User: The target is UPF0102 protein GX148_01630 from Clostridia, and the binder is a nanobody. Residues are numbered sequentially along each chain.
Target sequence: MNNSTFGRAGEEKAAAFLKIKGYKIIAVNYSSSGGEIDIVAFKRGTLSFTEVKSRSGDGFGLPHEAVDQAKQAKIKKAADGFLREQAAENKIPVYSKLLKRNIYRRIKKRRFDIVEVHMTRNLEAEHINIIENAF
Starting binder sequence: EVQLVESGGGLVQPGGSLRLSCAASGFTIRSAIMAWFRQAPGKEREFVAESFGDDGPEYGASVVGRFTMSRDDSKNTVYLQMNSLRAEDTAVYYCAAMRLGPGNTFRKYWGQGTLVTVSS

Predicted structure:
């Protein structure tokens, strides 16, 4: 399989994982200020800027992969861009199905997280882990 | 044991309607992303709709505006209301569930499918 297909499969699994954990997905593959954020998600006042790391392999219990400092800086620049472009007065629009409209929710905390997706060669996820406050 | 059982397929004329059901057992549908897919003869499986919790359903471009996904948590069942059916909607329709098991093990489950035929 090629890297583009593998990476997109990992991002799809990560988004599903975050949804199941109670996050609202705000954006995927968000680009701003020369950086990119894989997933922007929101849960109970916390805005997560999430980097997805996909792994293919047999290593159960291996250490999670770090994000190097250059990549961290780009993600942080993109996060600042997201806040300028999509948030006003520290609030973001989150669609409410109950009210059938956007509700502006206050951002109480922002976080830079990593979601690790361990997949089989058939693009099936075996295990998904989140490292909160990864940087 | 996780099981998904579709029903409600059949023969219908163009412009007609059908309602598909997918009864789930072995897990609570509220804890999973529930989805409908379809596969026409000789084609790859196509995304139709998905829903999770209280989030509004999302639809594939070919069915948006004509199909409505809903669910009944008390019956642990999801539905697909299909209106304004066209010949190209002819396919086997599959229910799917995506959930997390112990240790954040990600699993996807499929039903056996129900045939929808749209023909004069």
């Amino acid at each position: 399989m090629n890297n583009s297909t593998f990476g997109r499969a990992g991002e799809e699994k990560a988004a599903a994982f975050l949804k199941i954990k109670g996050y609202k997905i705000i954006a995927v593959n968000y680009s701003s200020s020369g950086g990119e954020i894989d997933i922007v998600a929101f849960k109970r006042g916390t805005l997560s800027f999430t980097e997805v790391k996909s792994r293919s392999g047999d290593g159960f219990g291996l250490p999670h992969e770090a994000v190097d400092q250059a990549k961290q800086a780009k993600i942080k620049k993109a996060a600042d861009g997201f806040l300028r472009e999509q948030a006003a007065e520290n609030k973001i629009p989150v669609y409410s199905k109950l009210l059938k409209r956007n509700i502006y929710r206050r951002i109480k905390k922002r976080r830079f997280d990593i979601v690790e997706v361990h997949m089989t060669r058939n693009l099936e996820a075996e295990h998904i882990n989140i490292i909160e406050n990864a940087f | 044991e996780v099981q998904l059982v579709e029903s409600g397929g059949g023969l219908v004329q163009p412009g007609g309607s059908l309602r598909l059901s997918c009864a789930a057992s072995g897990f609570t549908i509220r804890s999973a992303i529930m989805a409908w897919f379809r596969q026409a003869p000789g084609k790859e499986r196509e995304f139709v709709a998905e829903s999770f919790g209280d989030d509004g359903p999302e639809y594939g471009a070919s069915v948006v505006g004509r199909f409505t996904m809903s669910r009944d948590d008390s019956k642990n069942t999801v539905y697909l209301q299909m209106n304004s059916l066209r010949a190209e909607d002819t396919a086997v329709y599959y229910c799917a569930a995506m959930r997390l098991g112990p240790g954040n093990t990600f699993r996807k489950y499929w039903g056996q499918g129900t045939l929808v035929t749209v023909s004069s």
The structures and binding outcomes discussed here are all computed, and none has been measured in an experiment.
Start with P57D/F106K, one replacement in CDR2 and one in CDR3. Relative to the starting design, is this candidate a tighter or a looser binder of the target?

Model: Looser, by a large predicted margin, so the starting design remains the working design. Its Phe106 sits against the target's Lys13, Ala16, Ala125 and Ile128, while Pro57 only grazes the target's Lys97. With both replacements, the model can't place the binder reliably, so there are no new contacts to read. A likely problem is Lys106, which puts a positive charge where an aromatic ring had been, close to the target's own Lys13. Still, the pair was tried together, so P57D may share the blame.

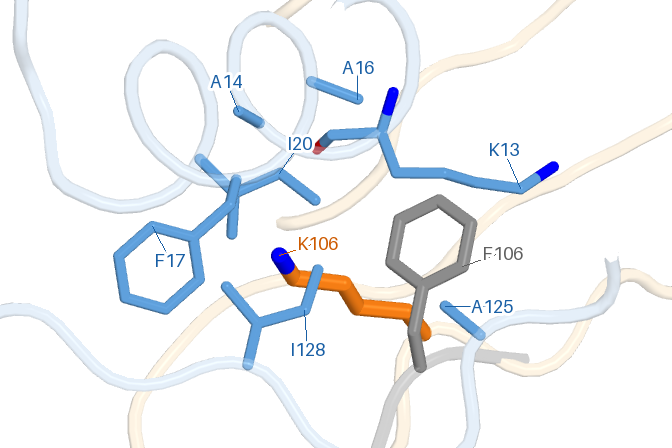
F106K laid onto the earlier pose, with the old side chain gray, the new one orange, and target residues including Lys13, Ala16, Ala125 and Ile128 blue. Only one of the repeated predictions is pictured each time, with dashes for its possible hydrogen bonds; the text counts only contacts that most of the models share.

User: Now N104V/R107E, both in CDR3. Is binding to the target enhanced by this candidate?

Model: No, it is predicted to be strongly diminished, and the working design stays as it was. There, the binder's Asn104 lies against the target's Phe17, hydrogen-bonds to Lys21 and pairs backbone to backbone with Ile128. Arg107 has no steady contact. The candidate again has no dependable pose. Valine's side chain can't hydrogen-bond, so losing the link to Lys21 is a plausible part of the damage, though R107E can't be separated from it.

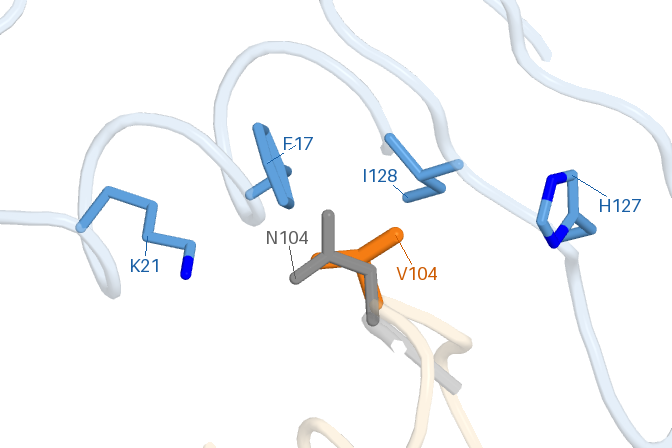
N104V beside the target's Phe17, Lys21, His127 and Ile128.

User: True or false: G56P/F106L, in CDR2 and CDR3, would cost the binder some of its binding to the target.

Model: False; it is predicted to gain binding, and both replacements join the working design. Gly56 only brushed the target's Lys97, whereas Pro56 rests against Tyr95, perhaps because proline offers more nonpolar surface than glycine. Leu106 keeps Phe106's contacts with Lys13 and Ile128 but gives up those with Ala16 and Ala125. Nearby, the binder's Thr105 now touches Glu126, and its side chain hydrogen-bonds to that residue's backbone. The gain belongs to the pair, not to either replacement alone.

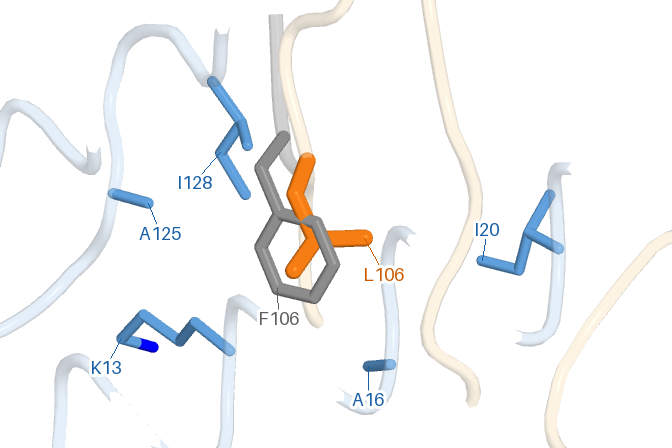
F106L near the target's Lys13, Ala16, Ala125 and Ile128.

User: Next is M98I/K108S, both in CDR3. Compared with the working design, does this candidate bind the target more tightly or more loosely?

Model: More tightly, according to the prediction, so Ile98 and Ser108 are carried forward. Met98 made only slight contact with the target's Ala16 and Ile20; Ile98 settles against Thr5, Phe6 and Ala16. Lys108 had no steady contact, but Ser108 hydrogen-bonds to Lys13 and pairs through its backbone with Glu124. One likely benefit is that a small, neutral, polar residue suits the neighborhood of Lys13 better than another positive charge. The binder's Ala35, Phe37 and Ala96 also reach Phe6, while Thr105 loses its contacts with Glu126.

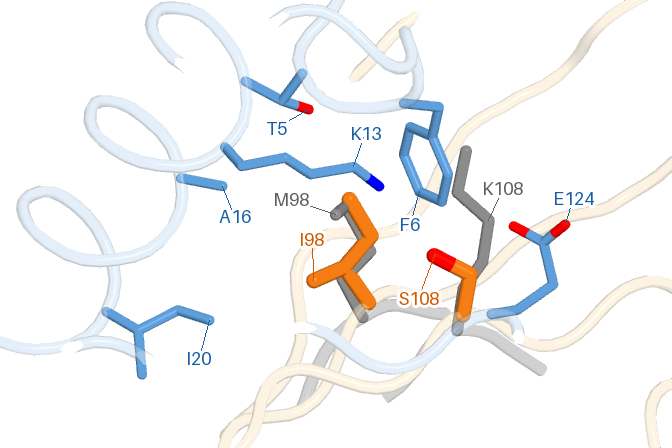
M98I and K108S, with the target's Phe6, Lys13, Ala16 and Glu124 among the residues drawn.

User: Take A96W/L100M, also in CDR3. Does this candidate enhance binding to the target?

Model: No, binding is predicted to be diminished, and neither replacement is kept. Ala96 had rested against the target's Phe6; Trp96 makes only light contact with Lys13. Met100 keeps Leu100's contacts with Phe17 and Ile20 but loses the one with Lys21. Elsewhere, the binder's Ala35 and Ile98 lose Phe6, and Asn104 no longer rests against Ile128. Tryptophan is far larger than alanine and may disturb its surroundings, but the contacts don't show how much each replacement contributes.

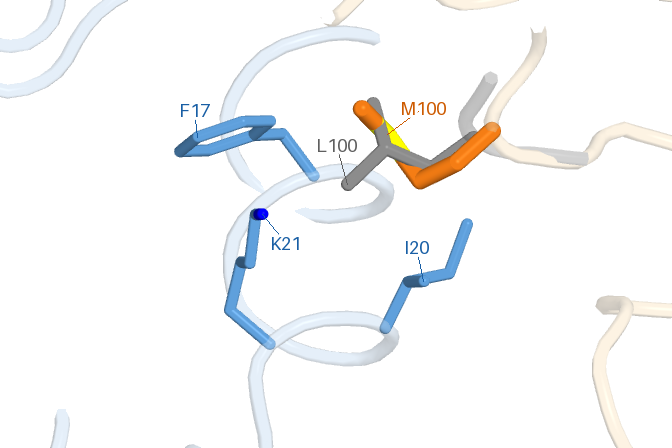
L100M beside the target's Phe17, Ile20 and Lys21.

User: True or false: L100H/R107L, again in CDR3, would cost the working design some of its binding.

Model: True, and the predicted loss is large, so Leu100 and Arg107 stay. Leu100 nestles against the target's Phe17, Ile20 and Lys21. His100 retains Ile20 and Lys21 but loses Phe17, perhaps because histidine is more polar and less at home beside nonpolar side chains. Arg107 had rested against Ala125, while Leu107 has only faint contact with Glu124 and Ala125. Contacts from the binder's Ala35, Phe37 and Ala96 to Phe6 vanish too. The two replacements can't be judged separately.

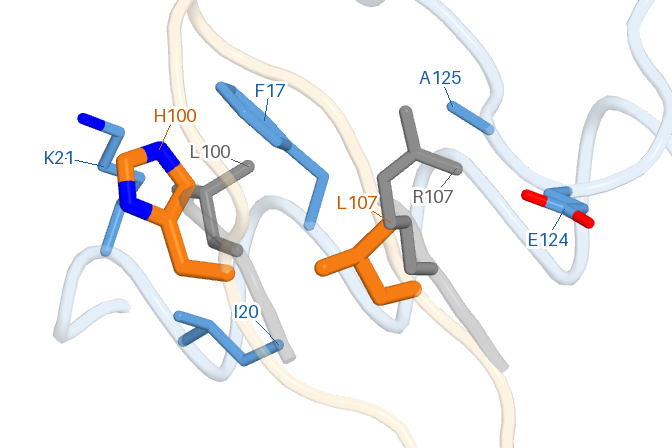
L100H and R107L, with the target's Phe17, Ile20, Lys21, Glu124 and Ala125.

User: What about N104W/L106V in CDR3: a tighter or a looser binder than the working design?

Model: Looser, with a large predicted drop, and the working design is unchanged. Trp104 touches the target's Phe17, Lys21 and His127 and keeps the backbone pairing with Ile128, but loses Asn104's side-chain packing there. Val106 still meets Phe17 and Ile128, yet it gives up Leu106's contact with Lys13 and its backbone pairing with Glu126. Valine is shorter than leucine, which may explain the lost reach. The binder's Thr105 and Arg107 also lose contacts, with His127 and Ala125 respectively. Trp104's added contacts evidently don't make up for the rest in the prediction.

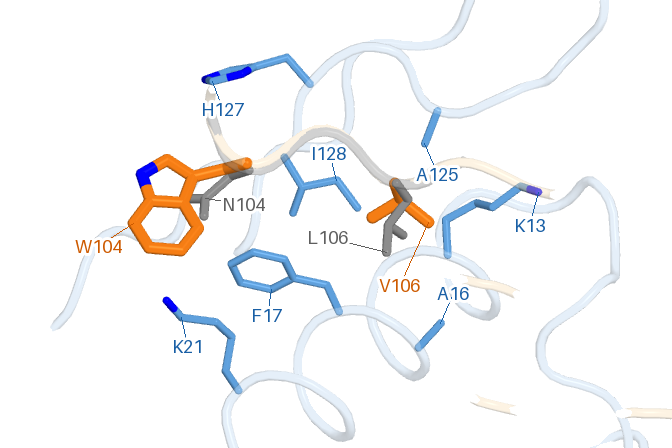
N104W and L106V near the target's Lys13, Phe17, Lys21, His127 and Ile128.

User: Try I33Y/S108F, in CDR1 and CDR3. Is binding enhanced?

Model: No, the model predicts a severe reduction, so Ile33 and Ser108 remain. Ile33 had touched the target's Phe6, Ala16, Lys19 and Ile20; Tyr33 keeps only Ala16 and Ile20. Phe108 spreads across Lys13, Leu123, Glu124, Ala125 and Glu126 and keeps the backbone pairing with Glu124, but its side chain can't replace serine's hydrogen bond to Lys13. The binder's Asp54, Asp55 and Asn104 even gain polar links to Lys97, Lys19 and Lys21. The contact changes alone therefore don't account for so large a loss.

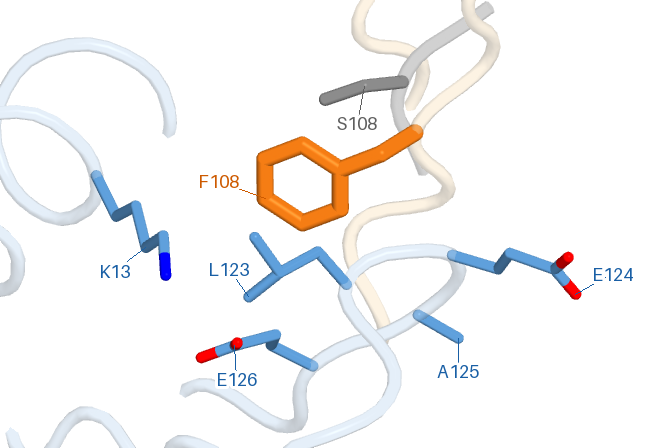
S108F beside the target's Lys13, Leu123, Glu124, Ala125 and Glu126.

User: True or false: A35Y/G101L, in CDR1 and CDR3, would cost the binder some of its binding to the target.

Model: False; binding is predicted to improve, and both replacements enter the working design. The contacts offer little explanation. Ala35 had rested against the target's Phe6, whereas Tyr35 only skims Ala16. Position 101 has no steady target contact as either glycine or leucine. The one listed gain is the binder's Ile98 meeting Lys13. The benefit may come from within the binder, but that is a guess, and the pair leaves the credit undivided.

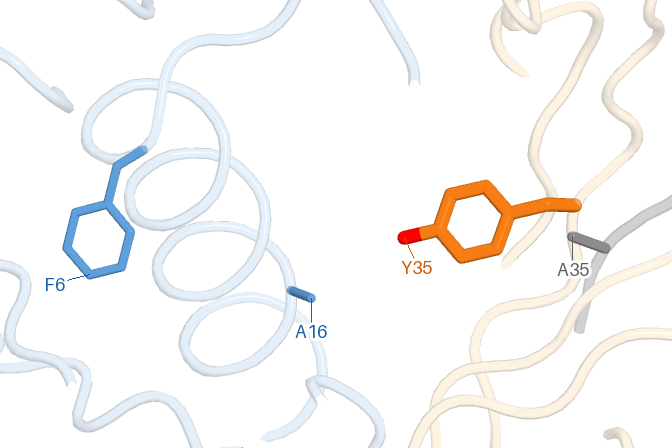
A35Y near the target's Phe6 and Ala16.

User: Now D54E/P56E, both in CDR2. Is this candidate tighter or looser than the working design?

Model: Neither; predicted affinity is about the same, and the working design keeps Asp54 and Pro56. Asp54 rests against the target's Lys97, and Glu54 touches it more lightly. Glu56 still lies against Tyr95, as Pro56 does. Glu54 preserves the negative charge near Lys97, which may help explain why so little changes.

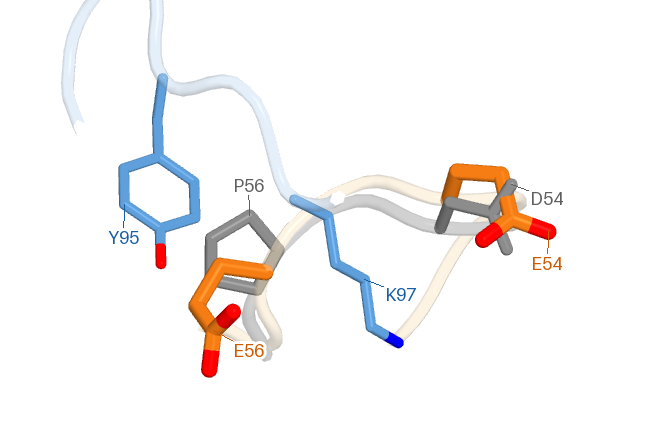
D54E and P56E beside the target's Tyr95 and Lys97.

User: Does D55L/T105F, in CDR2 and CDR3, enhance binding to the target?

Model: No, predicted binding is essentially unaltered, and neither replacement is adopted. Asp55 forms a salt bridge with the target's Lys24; Leu55 keeps contact with that lysine but can't pair with its charge. Thr105 has slight contact with Ala125, Glu126 and His127, while Phe105 sits firmly against His127. That new aromatic contact may offset the missing salt bridge, though the pair can't prove it. The binder's Ile98 also loses Lys13.

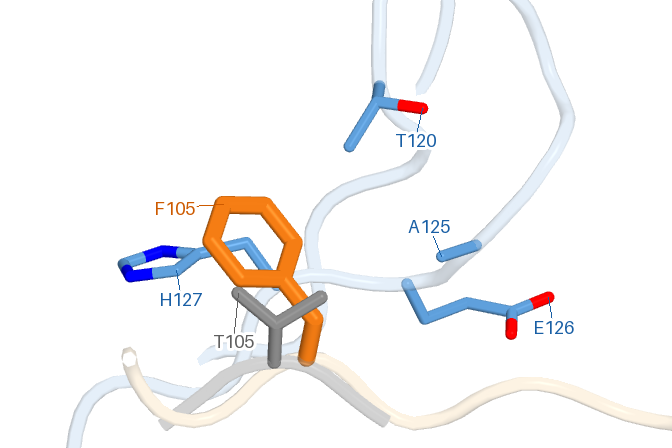
T105F near the target's Thr120, Ala125, Glu126 and His127.

User: True or false: E58R/T105E, again in CDR2 and CDR3, would cost the binder some of its binding.

Model: False; binding is predicted to hold at about the same level, with no reason to change the working design. Glu58 lightly touches the target's Lys19, and Arg58 sets a like charge near it, which should be unfavorable. Glu105 keeps threonine's light contacts with Ala125, Glu126 and His127. Meanwhile, the side chain of the binder's Asn104 gains a hydrogen bond to the backbone of Ile128, which may compensate.

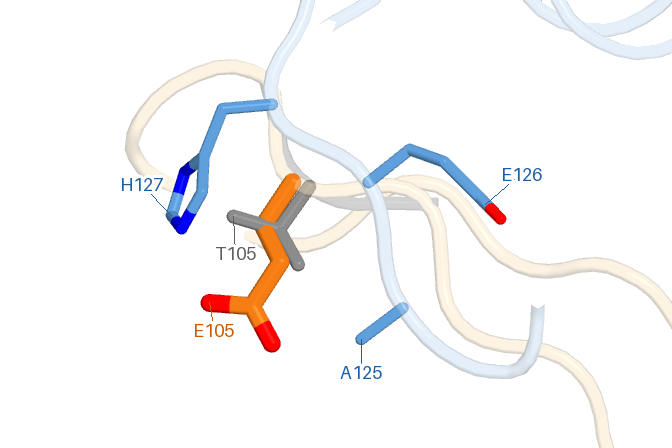
T105E beside the target's Ala125, Glu126 and His127.

User: Consider F52I/L106F, in CDR2 and CDR3. The second restores the starting residue. Tighter or looser?

Model: Looser, by a wide predicted margin, so Phe52 and Leu106 stay. Phe52 covers the target's Lys19 and Ile20. Leu106 touches Lys13, Phe17 and Ile128 and pairs through its backbone with Glu126. The model finds no trustworthy placement for the candidate. Isoleucine lacks phenylalanine's broad aromatic ring, so poorer cover over Lys19 and Ile20 is one possible cause, but L106F may contribute as well.

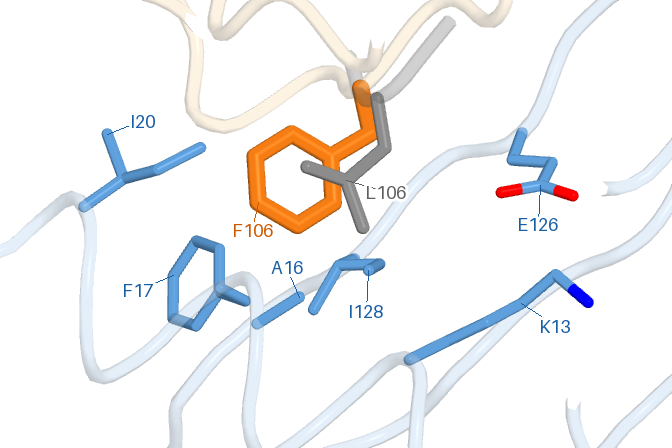
L106F, with the target's Lys13, Phe17, Glu126 and Ile128 among the residues drawn.

User: And L106G/S108A, both in CDR3: is binding enhanced?

Model: No, it is predicted to fall sharply, and the working design stands. The whole binder shifts on the target. Gly106 retains only a backbone pairing, now with Ile128, and Ala108 pairs with and rests against Glu126 instead of bonding to Lys13 and Glu124. In CDR2, Asp54, Asp55 and Pro56 lose Lys97, Lys24 and Tyr95. Glycine has no side chain to replace leucine's nonpolar contacts, a likely weakness, although S108A changes the same stretch.

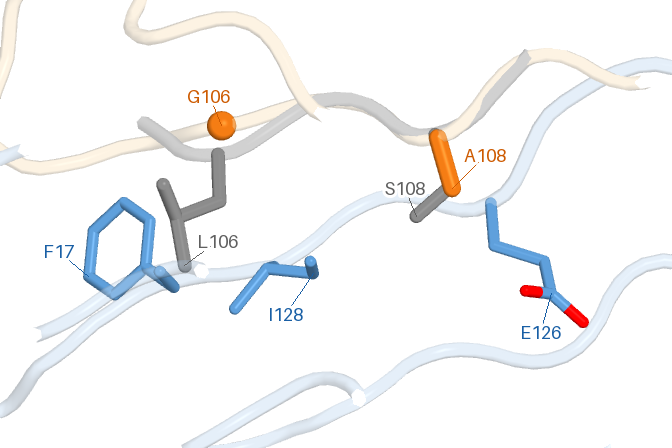
L106G and S108A with the old binder laid onto the new pose, near the target's Phe17, Glu126 and Ile128.

User: True or false: I33W/P56D, in CDR1 and CDR2, would cost the binder some of its binding.

Model: True, and the predicted loss is large; neither replacement is kept. In the working design, Ile33 fits against the target's Ala16, Lys19 and Ile20, and Pro56 against Tyr95. The candidate has no reliable pose. Tryptophan may simply be too bulky for isoleucine's place, but the contacts can't rule out a cost from Asp56.

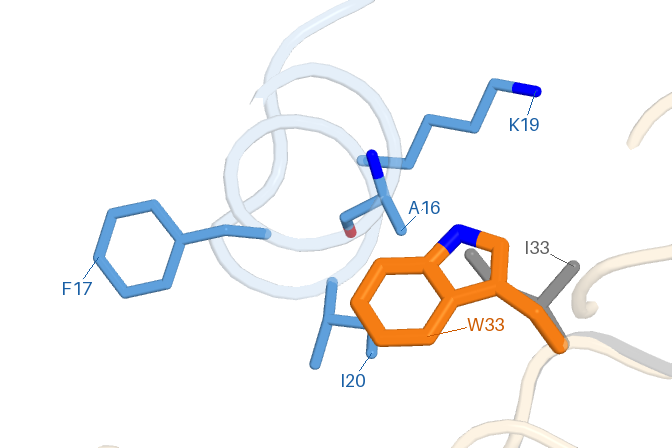
I33W laid onto the earlier pose, beside the target's Ala16, Phe17, Lys19 and Ile20.

User: Which design is the overall best, then?

Model: It is the working design that took shape with A35Y/G101L. It carries G56P, F106L, M98I, K108S, A35Y and G101L, and is predicted to bind far better than the starting design.
Final binder sequence: EVQLVESGGGLVQPGGSLRLSCAASGFTIRSAIMYWFRQAPGKEREFVAESFGDDPPEYGASVVGRFTMSRDDSKNTVYLQMNSLRAEDTAVYYCAAIRLLPGNTLRSYWGQGTLVTVSS

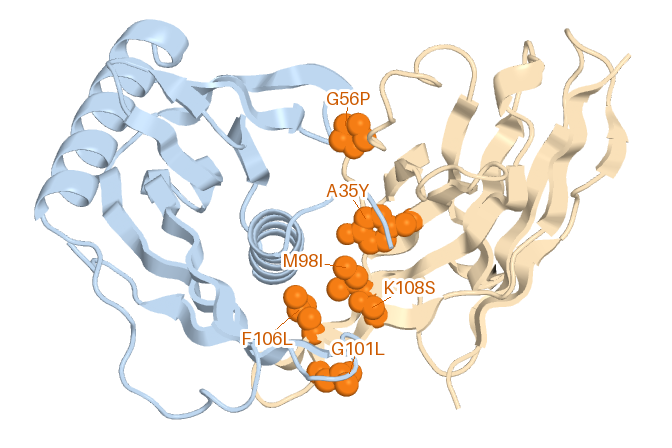
The final complex, with the target pale blue, the binder pale orange, and the side chains that differ from the start shown as orange spheres.

User: What does this target want from a binder?

Model: The predictions favor a nonpolar core with polar links around it. At the core, Ile33, Phe52 and Leu100 cover the target's Ala16, Phe17, Lys19 and Ile20, and Leu106 reaches Lys13, Phe17 and Ile128. Keep a mid-sized aliphatic side chain at 33, 100 and 106, and an aromatic one at 52. Tyrosine or tryptophan at 33, histidine at 100, and lysine, valine or glycine at 106 all appear in candidates with large predicted losses. Phenylalanine at 106 served in the starting design but not when restored alongside F52I. Ile98 adds contacts with Lys13 and Ala16.

Around that core, the predictions favor asparagine at 104, beside Phe17 and Ile128, and small, polar serine at 108, by Lys13 and Glu124. Arg107, against Ala125, is also safer kept. Glu50, which pairs with Lys19, was never varied. Acidic residues at 54 and 55 suit Lys97 and Lys24, but D55L, paired with T105F, shows no predicted net cost. Position 56 accepts proline or glutamate beside Tyr95, and 105 tolerates threonine, phenylalanine or glutamate.

Avoid adding positive charge near Lys13, polar or undersized side chains in the core, and bulk at 33 or 108. Because every candidate paired two replacements, these are leanings for each position, not isolated effects.